The target is the bacterial RNA-binding protein Hfq.

Target sequence: MGKAINLQDMFLNQVRKEGIGVTIYLMNSVQLRGLVRGFDAFTVLLDTPGKPTQLVYKHAVASIVPSRPIGGGRGHDEHPEEHQTEE

Starting nanobody (numbered sequentially along the chain, as is the target): QVQLQESGGGLVAAGGSLRLSCAASGNISSFLLMGWYRQAPGKERELVASIFGGGATNYADSVKGRFTISRDNAKNTVYLAMASLKPEDTAVYYCAAYSTPGGPYTLNFRSVTIYWGQGTQVTVSS

Here is the predicted structure of the unmutated complex.
């Protein structure tokens, strides 16, 4: 069976790397907006301008919505080699 | 009720190339993430490559520079182009799709549905 638990870390790492702002919707209907500074198995660090860094427990999170689609920019081409197949 | 059908596997000599295809019965732009996994005999299934709904790609270190994931939304198909194949790449390759409530860009921490294909065998001979 595939490792579904890696999805959270993959998503969080990508928004952190791309500098994409997120809205975190908590289970109690609170919304938090900011940049993901880091995360571990249990927590996410969220940085909002003008506020102290917040530690958010993953258990309290309902969903995370990025401010723009992950990977919407061009040019982060880690492997620009010639794996082209003519279509 | 999403169905995923892999194709393009087979026997290929070391140094050769293959392109795997994963045709989906649904609209692939609706998934948060699609990807390719592989499982060699006696080993755990491992993620090989993934692509987010917005286009960001990720690769396992063992395939970087050799494999390329791509998608064609009009054909509802995700591809894995494999080049410079090595015997160590021999495995059953599985397509997977991740759906979460809230659409293709939202990560839902409470509900994730994973759809799996049946797998296609890739065998790389020396």
């Amino acid at each position: 069976m595939g490792k579904a638990i890696n999805l959270q870390d993959m998503f969080l790492n990508q928004v952190r790397k791309e500098g994409i702002g997120v809205t975190i919707y908590l289970m109690n209907s609170v919304q938090l907006r900011g940049l993901v500074r880091g995360f571990d198995a249990f927590t996410v660090l969220l940085d909002t301008p003008g506020k102290p860094t917040q530690l958010v427990y993953k258990h309290a999170v309902a969903s995370i919505v990025p401010s723009r689609p992950i990977g919407g920019g061009r040019g982060h081409d880690e492997h620009p080699e010639e794996h082209q197949t003519e279509e | 009720q999403v169905q995923l059908q892999e194709s393009g596997g087979g026997l290929v000599a070391a140094g050769g190339s293959l392109r795997l295809s994963c045709a989906a019965s649904g609209n692939i732009s609706s998934f948060l993430l699609m990807g390719w996994y592989r499982q060699a005999p006696g080993k755990e299934r491992e993620l090989v490559a993934s692509i987010f709904g917005g286009g960001a790609t990720n690769y396992a270190d063992s395939v970087k520079g050799r494999f390329t994931i791509s998608r064609d939304n009009a054909k509802n198909t995700v591809y894995l182009a494999m080049a410079s194949l090595k015997p160590e790449d021999t495995a059953v390759y599985y397509c997977a799709a991740y759906s979460t409530p809230g659409g293709p860009y939202t990560l839902n921490f409470r509900s994730v549905t994973i759809y799996w294909g049946q797998g296609t065998q890739v065998t790389v001979s020396s």

All structures and outcomes below come from a structural model, so they are predictions that no experiment has checked.

## Trial 1: L107A

Carrying L107A, the nanobody is probably a weaker binder than the starting design, which remains the incumbent. Leu107 in CDR3 lies against the target's helical Leu7, Gln8 and Phe11, while its backbone hydrogen-bonds to that of Ile64 in a target strand. Alanine keeps the hydrogen bond but reaches only Phe11. Nearby contacts shift too, with the binder's Phe109 trading the target's Lys58 and Val61 for Leu7. The likely cost is leaving a greasy patch underfilled.

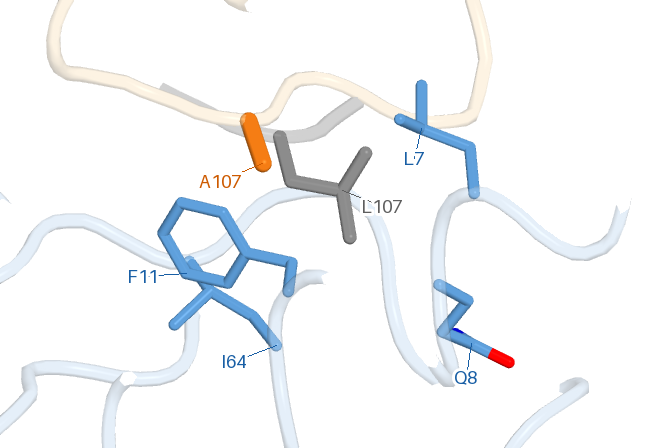
L107A beside target Leu7, Gln8, Phe11 and Ile64, with the old side chain gray, the new one orange and target residues blue. These views use one predicted model apiece and draw its polar contacts as dashes; a bond that most other predictions lack is treated as absent in the text.

## Trial 2: F52N

Under F52N, the interface is expected to become much weaker. Phe52 in CDR2 bridges Met10, Phe11 and Gln14 on the target helix and Ile70 in a target loop. With asparagine, the model cannot place the nanobody reliably, so there are no new contacts to read. A small polar amide is presumably a poor substitute for a broad ring on this mostly hydrophobic surface.

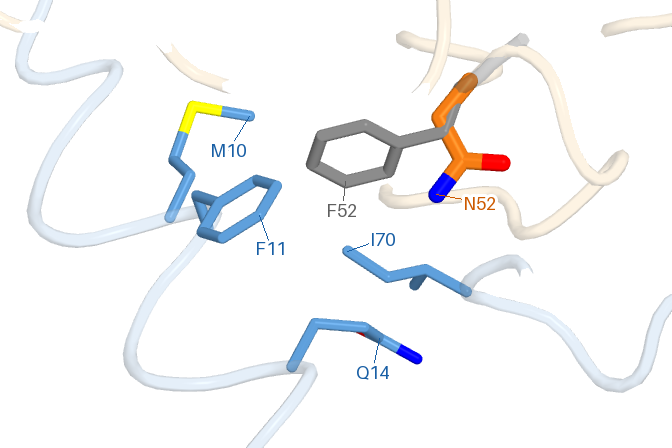
F52N with target Met10, Phe11, Gln14 and Ile70.

## Trial 3: S50Y+L107I

The S50Y+L107I variant is thought to be less able to bind than the incumbent. In CDR2, Ser50 only grazes the target's Met10, whereas tyrosine rests against it. Ile107 keeps leucine's backbone bond and its contacts with target Leu7 and Phe11, but exchanges Gln8 for Ile64. Meanwhile, the binder's Ala56 comes away from target Gln14 and Ile70. Either the added bulk or isoleucine's different branching could be disturbing the fit, and this trial cannot separate them.

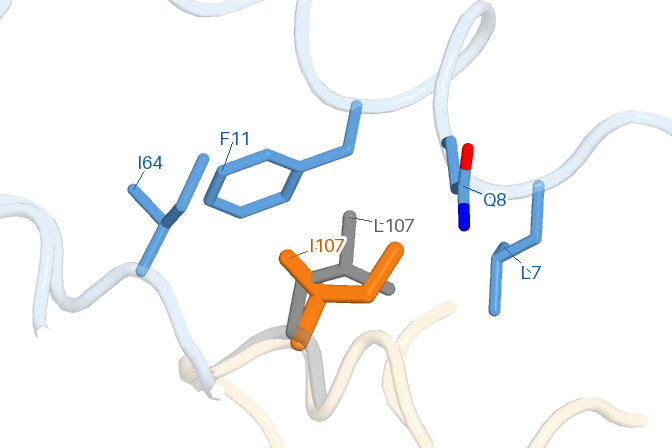
L107I with target Leu7, Gln8, Phe11 and Ile64.

## Trial 4: F52L+R110N

For F52L+R110N, predicted affinity is sharply down. Leucine keeps position 52 hydrophobic but gives up the flat ring. Arg110 in CDR3 lies against the target's Met27 and His59 and hydrogen-bonds to the backbone of Lys58, His59 and Val61, an arrangement the shorter asparagine may struggle to reproduce. No dependable complex emerges, and either swap could be responsible.

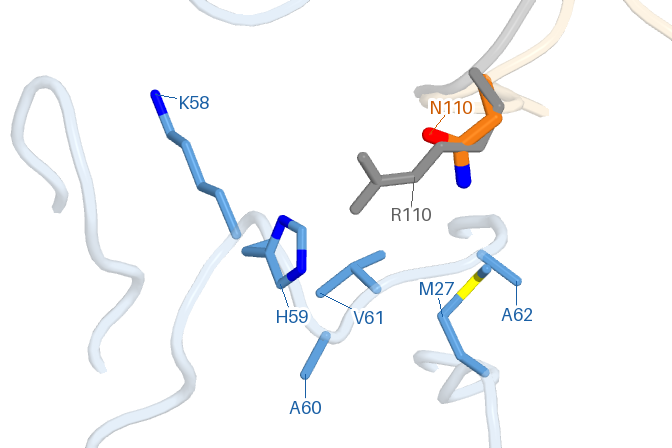
R110N with target Met27 and the stretch from Lys58 to Ala62.

## Trial 5: F52Y+T106Y

F52Y+T106Y, applied to the incumbent, is predicted to yield a far looser binder. Tyrosine keeps the ring at 52 but brings a hydroxyl to a largely nonpolar site. In CDR3, the compact Thr106, which touches Val65 on the target strand, becomes a much larger residue. The model finds no convincing binding mode. A buried hydroxyl and crowding at the strand are both plausible causes, and neither is tested alone.

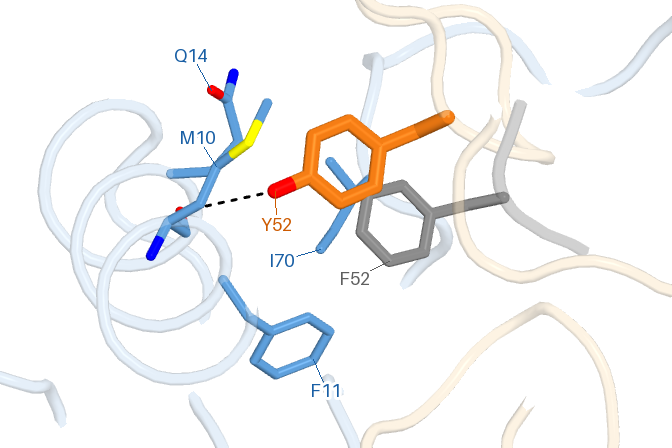
F52Y with target Met10, Phe11, Gln14 and Ile70.

## Trial 6: G54H

G54H makes predicted binding weaker. Gly54 in CDR2 skims the target loop from Pro69 to Gly72, and histidine makes fuller contact with Pro69 and Gly71. The binder's Asn58 also reaches target Met10. However, binder residues Ala56 and Tyr98 lose target Ile70 and Leu7, respectively. Glycine may let CDR2 adopt a close fit that a side chain disrupts, outweighing the added contact.

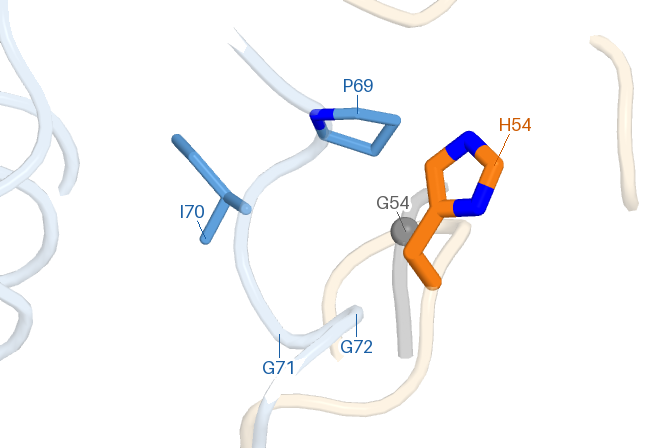
G54H with target Pro69, Ile70, Gly71 and Gly72.

## Trial 7: A56T

Carrying A56T, the nanobody probably binds about as well as the incumbent, so the swap is not kept. Ala56 in CDR2 sits against the target's Gln14 and Ile70. Threonine preserves those contacts and adds hydrogen bonds to target Glu18 and the backbone of Gly71. Polar groups give up bonds to water when they pair with each other, which may be why the additions bring no net gain.

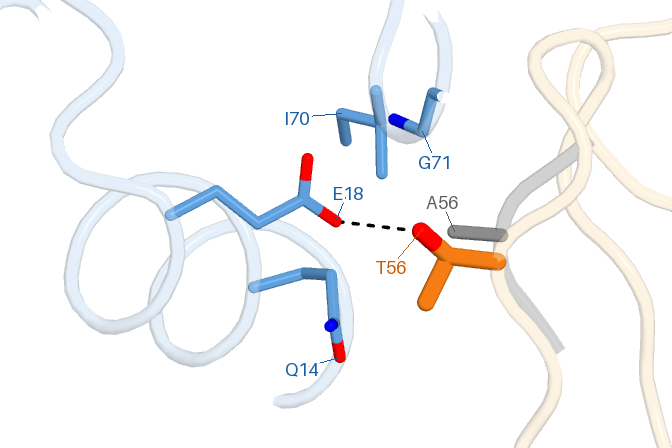
A56T with target Gln14, Glu18, Ile70 and Gly71.

## Trial 8: F52S+Y105F

Under F52S+Y105F, the modelled interface becomes much weaker, and no trustworthy pose remains. Serine removes the ring that spans the target's helix and Ile70. Tyr105 in CDR3, which rests on target Pro69, loses only its hydroxyl. Given the result with F52N, I suspect position 52, but the paired swap cannot establish that.

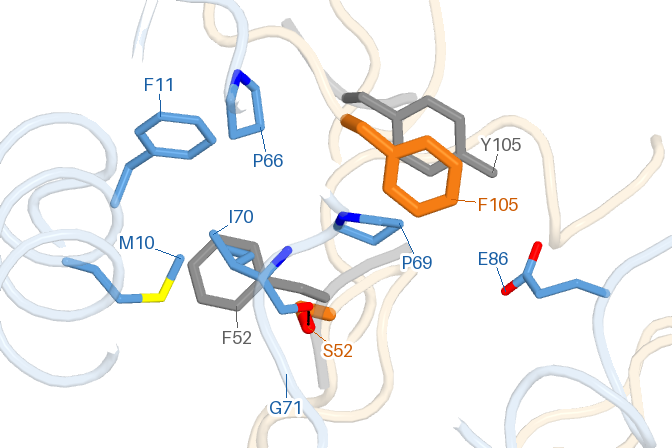
F52S+Y105F with target residues including Met10, Phe11, Pro66, Pro69 and Ile70.

## Trial 9: V112L+I114A

The V112L+I114A variant is thought to leave the nanobody less able to bind. Both positions are in CDR3. Leucine at 112 touches the target's Leu7 just as valine does, while shortening Ile114 to alanine removes its contact with Ala4 near the target's N-terminus. That loss is the visible difference, although a poorer fit of leucine could contribute as well.

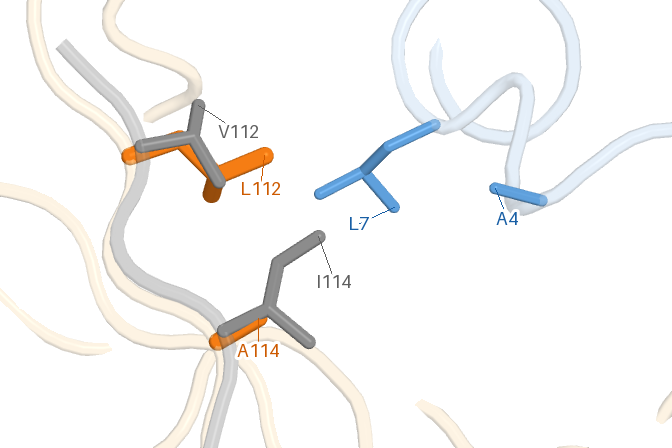
V112L+I114A with target Ala4 and Leu7.

## Trial 10: F109M

With F109M, predicted affinity is up, and this design becomes the incumbent. Phe109 in CDR3 sits among the target's Gln8, Lys58, Val61 and Ile64, with a backbone-to-backbone hydrogen bond to Ala62. Methionine keeps that bond and most of the packing, exchanging Ile64 for Ala62, while the binder's Leu107 now presses against target Ile64. The flexible chain may help the loop settle along the strand in this design, though the contact changes are modest.

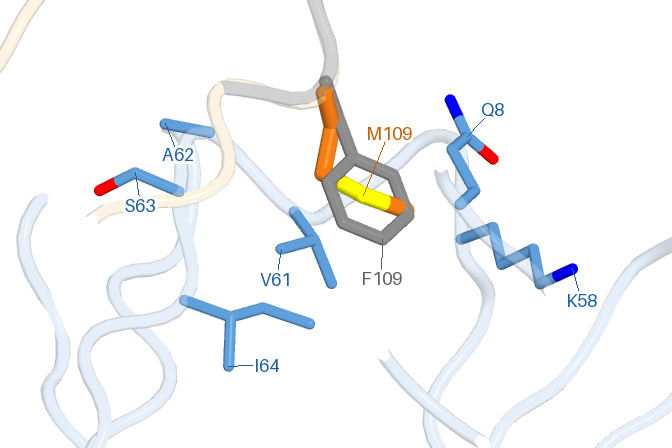
F109M with target Gln8, Lys58 and Val61 through Ile64.

## Trial 11: A56G+M109F

A56G+M109F, applied to the new incumbent, is expected to yield a looser binder. Without alanine's methyl group, position 56 loses the target's Gln14 and merely brushes Ile70 and Gly71. Phe109 returns to its earlier contacts, and the binder's Leu107 no longer has its side-chain contact with target Ile64. Both the thinner CDR2 packing and the reversal of the previous swap could contribute. Ala56 and Met109 stay.

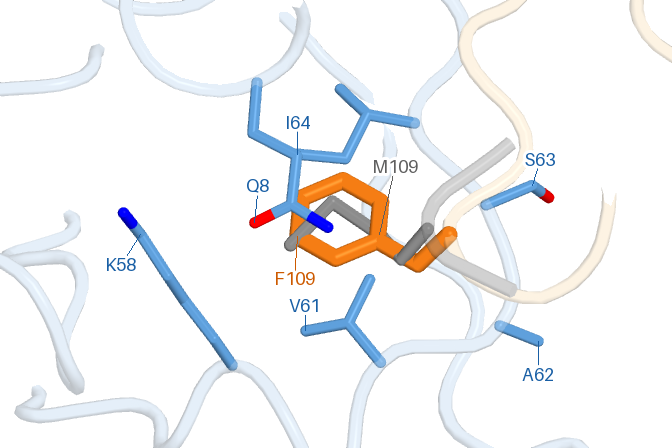
M109F with target Gln8, Lys58 and Val61 through Ile64.

## Trial 12: P101G+S111K

P101G+S111K makes computed binding stronger, and both swaps join Met109 in the incumbent. Neither CDR3 position has a lasting contact with the target, before or after. The visible gain is elsewhere, as the binder's framework Tyr37 hydrogen-bonds to the backbone of target Ile5. Replacing proline loosens a backbone constraint and lysine adds a charge, so an indirect effect on the loop is plausible. The contacts do not show which swap matters or how.

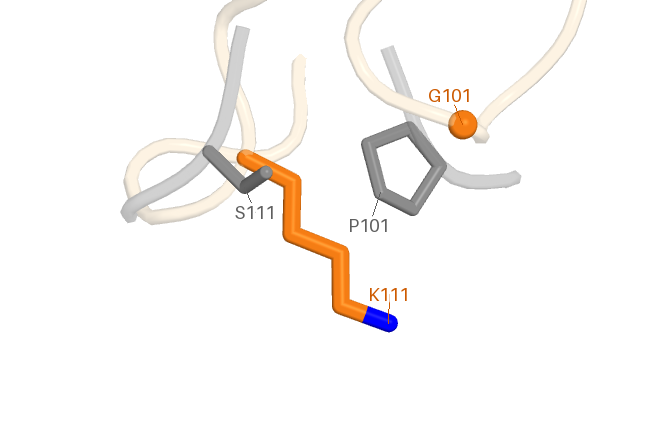
P101G+S111K, with no target residue near enough to draw.

## Trial 13: F52S

Carrying F52S, the nanobody is probably a far weaker binder than the incumbent. The ring's contacts with target Met10, Phe11, Gln14 and Ile70 give way to a complex the model cannot settle on. This time serine is the only change, so it is enough to cause the drop, even with the improved CDR3. Together with F52N, this suggests that Phe52 is a hydrophobic anchor.

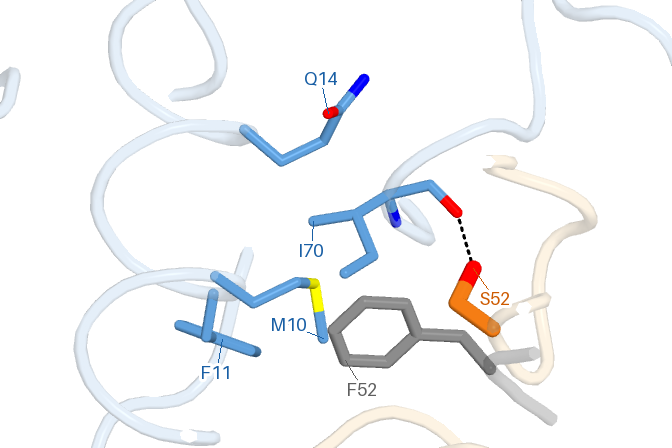
F52S with target Met10, Phe11, Gln14 and Ile70.

## Trial 14: A56W

Under A56W, the interface is predicted to become much weaker. In the current incumbent, Ala56 touches the target's Gln14, Ile70 and Gly71. Tryptophan retains Gln14 and Ile70 but loses Gly71, and the neighboring binder residue Gly55 loses its backbone hydrogen bond to target Ile70. The bulky indole probably wedges CDR2 away from the target loop. Since threonine is tolerated, the site seems to have a little spare room, but not this much.

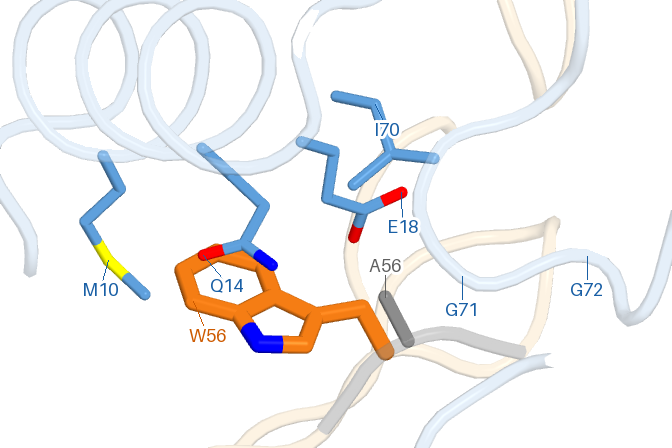
A56W with target Met10, Gln14, Glu18 and Ile70 through Gly72.

## Trial 15: R110H

The R110H variant is thought to be better able to bind, and it takes over as the incumbent. By this stage, Arg110 touches the target's Met27 and hydrogen-bonds to the backbone of His59. Histidine lies against both Met27 and His59 and bonds instead to the backbone of Lys58 and Val61, although the binder's Met109 gives up its packing with target Ala62. A compact ring that can both pack and donate hydrogen bonds may suit this spot, and it avoids arginine's full positive charge near target Lys58.

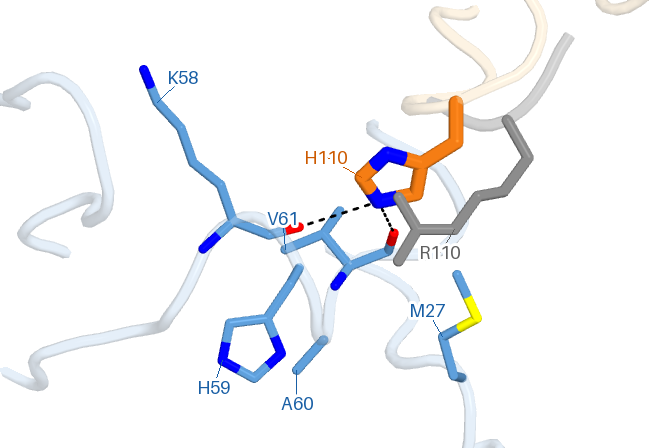
R110H with target Met27 and Lys58 through Val61.

## Trial 16: L33W

For L33W, predicted affinity falls steeply. Leu33 in CDR1 contacts the target's Leu7, and tryptophan extends to Met10 as well. The losses appear in CDR3: binder Val112 leaves target Leu7, and binder His110 loses its bond to the backbone of target Lys58. Met109 regains its packing with target Ala62, but that does not compensate. The large ring likely shifts how the nanobody sits on the helix.

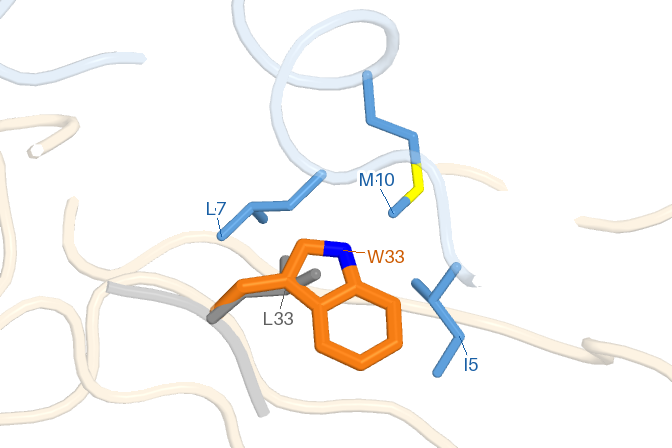
L33W with target Ile5, Leu7 and Met10.

## Trial 17: M109F

M109F, applied to the present incumbent, yields a binder predicted to be roughly equivalent, so methionine stays. Both residues touch the target's Gln8, Lys58 and Val61 and hydrogen-bond through their backbone to Gln8 and Ala62. Phenylalanine also reaches target Leu12 and Ile64, and the binder's framework Tyr94 picks up target Met1, without a net benefit. Methionine's earlier advantage therefore seems to depend on the surrounding loop, which now includes Gly101, His110 and Lys111.

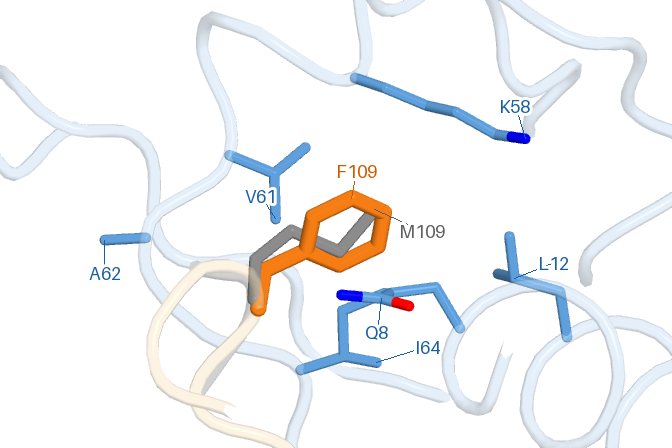
M109F with target Gln8, Leu12, Lys58, Val61, Ala62 and Ile64.

## Trial 18: V112A

V112A makes modelled binding weaker. Val112 in CDR3 rests on the target's Leu7, and alanine is too short to maintain any stable contact. With no other contact changes evident, the simplest inference is that valine's branched side chain helps bury Leu7.

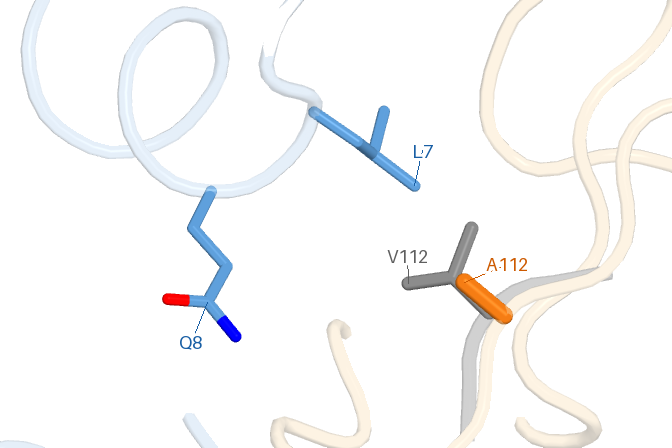
V112A with target Leu7 and Gln8.

## Trial 19: N58V

Carrying N58V, the nanobody probably binds no differently from the incumbent, and the swap is not adopted. Asn58 in CDR2 touches the target's Met10 and hydrogen-bonds to Gln14, while valine makes nonpolar contact with both. Elsewhere, binder Gly55 loses its backbone bond to target Ile70, and binder Ala56 and Thr106 lose target Gln14 and Val65, respectively. The new packing may offset these losses, but the contacts do not clearly explain the tie.

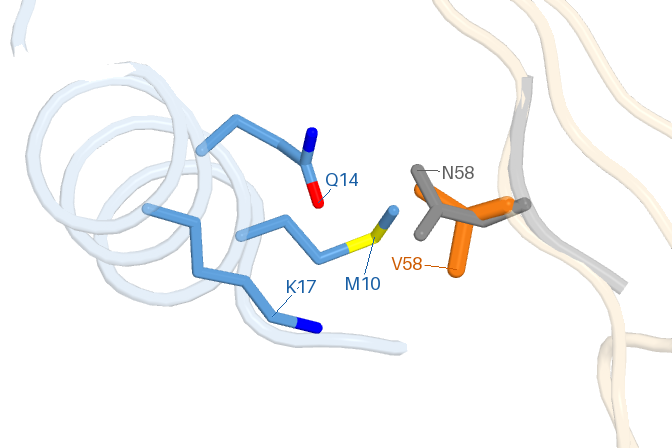
N58V with target Met10, Gln14 and Lys17.

## The resulting design

The best design overall is the incumbent from trial 15, carrying P101G+F109M+R110H+S111K, all in CDR3. It is predicted to bind far better than the starting nanobody, with a confidently modelled interface.

Final sequence: QVQLQESGGGLVAAGGSLRLSCAASGNISSFLLMGWYRQAPGKERELVASIFGGGATNYADSVKGRFTISRDNAKNTVYLAMASLKPEDTAVYYCAAYSTGGGPYTLNMHKVTIYWGQGTQVTVSS

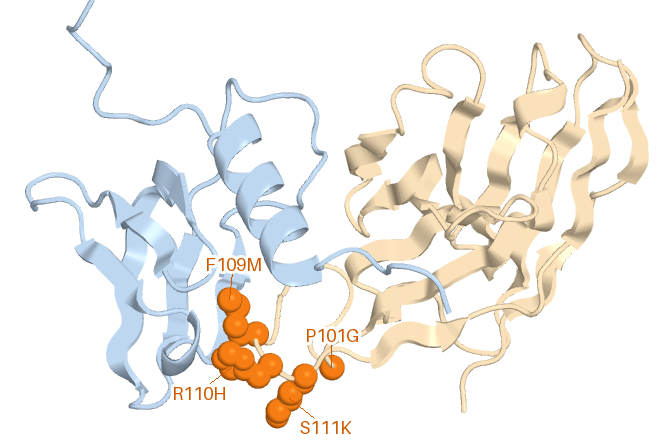
The whole final complex, with the target pale blue, the binder pale orange and the side chains that differ from the start as orange spheres.

## What Hfq wants from a binder

The predictions favor well-fitted hydrophobic cover for the target's Leu7, Met10 and Phe11. On the binder, Phe52 appears central, linking that helix to target Ile70. Every variant that replaces it fares far worse, though only asparagine and serine are tested alone. Leu33, Leu107 and Val112 gather around target Leu7 and seem best kept medium-sized and nonpolar.

Along the target strand, the favored designs keep backbone hydrogen bonds from binder positions 107 and 109 to target Ile64 and Ala62. Position 109 suits a sizeable hydrophobic residue, with methionine and phenylalanine about equal in the final context. At 110, histidine is preferred to arginine for packing on target Met27 and His59 while bonding to the nearby backbone. The Gly101 and Lys111 pair is also favored, despite making no steady contact.

Beside the target's Ile70 loop, the predictions favor a compact CDR2, with glycine at 54 and alanine or threonine at 56, while 58 accepts asparagine or valine. They argue against trimming binder positions 107 or 112 to alanine, adding tryptophan at 33 or 56, and assuming that an extra contact helps without checking what it displaces.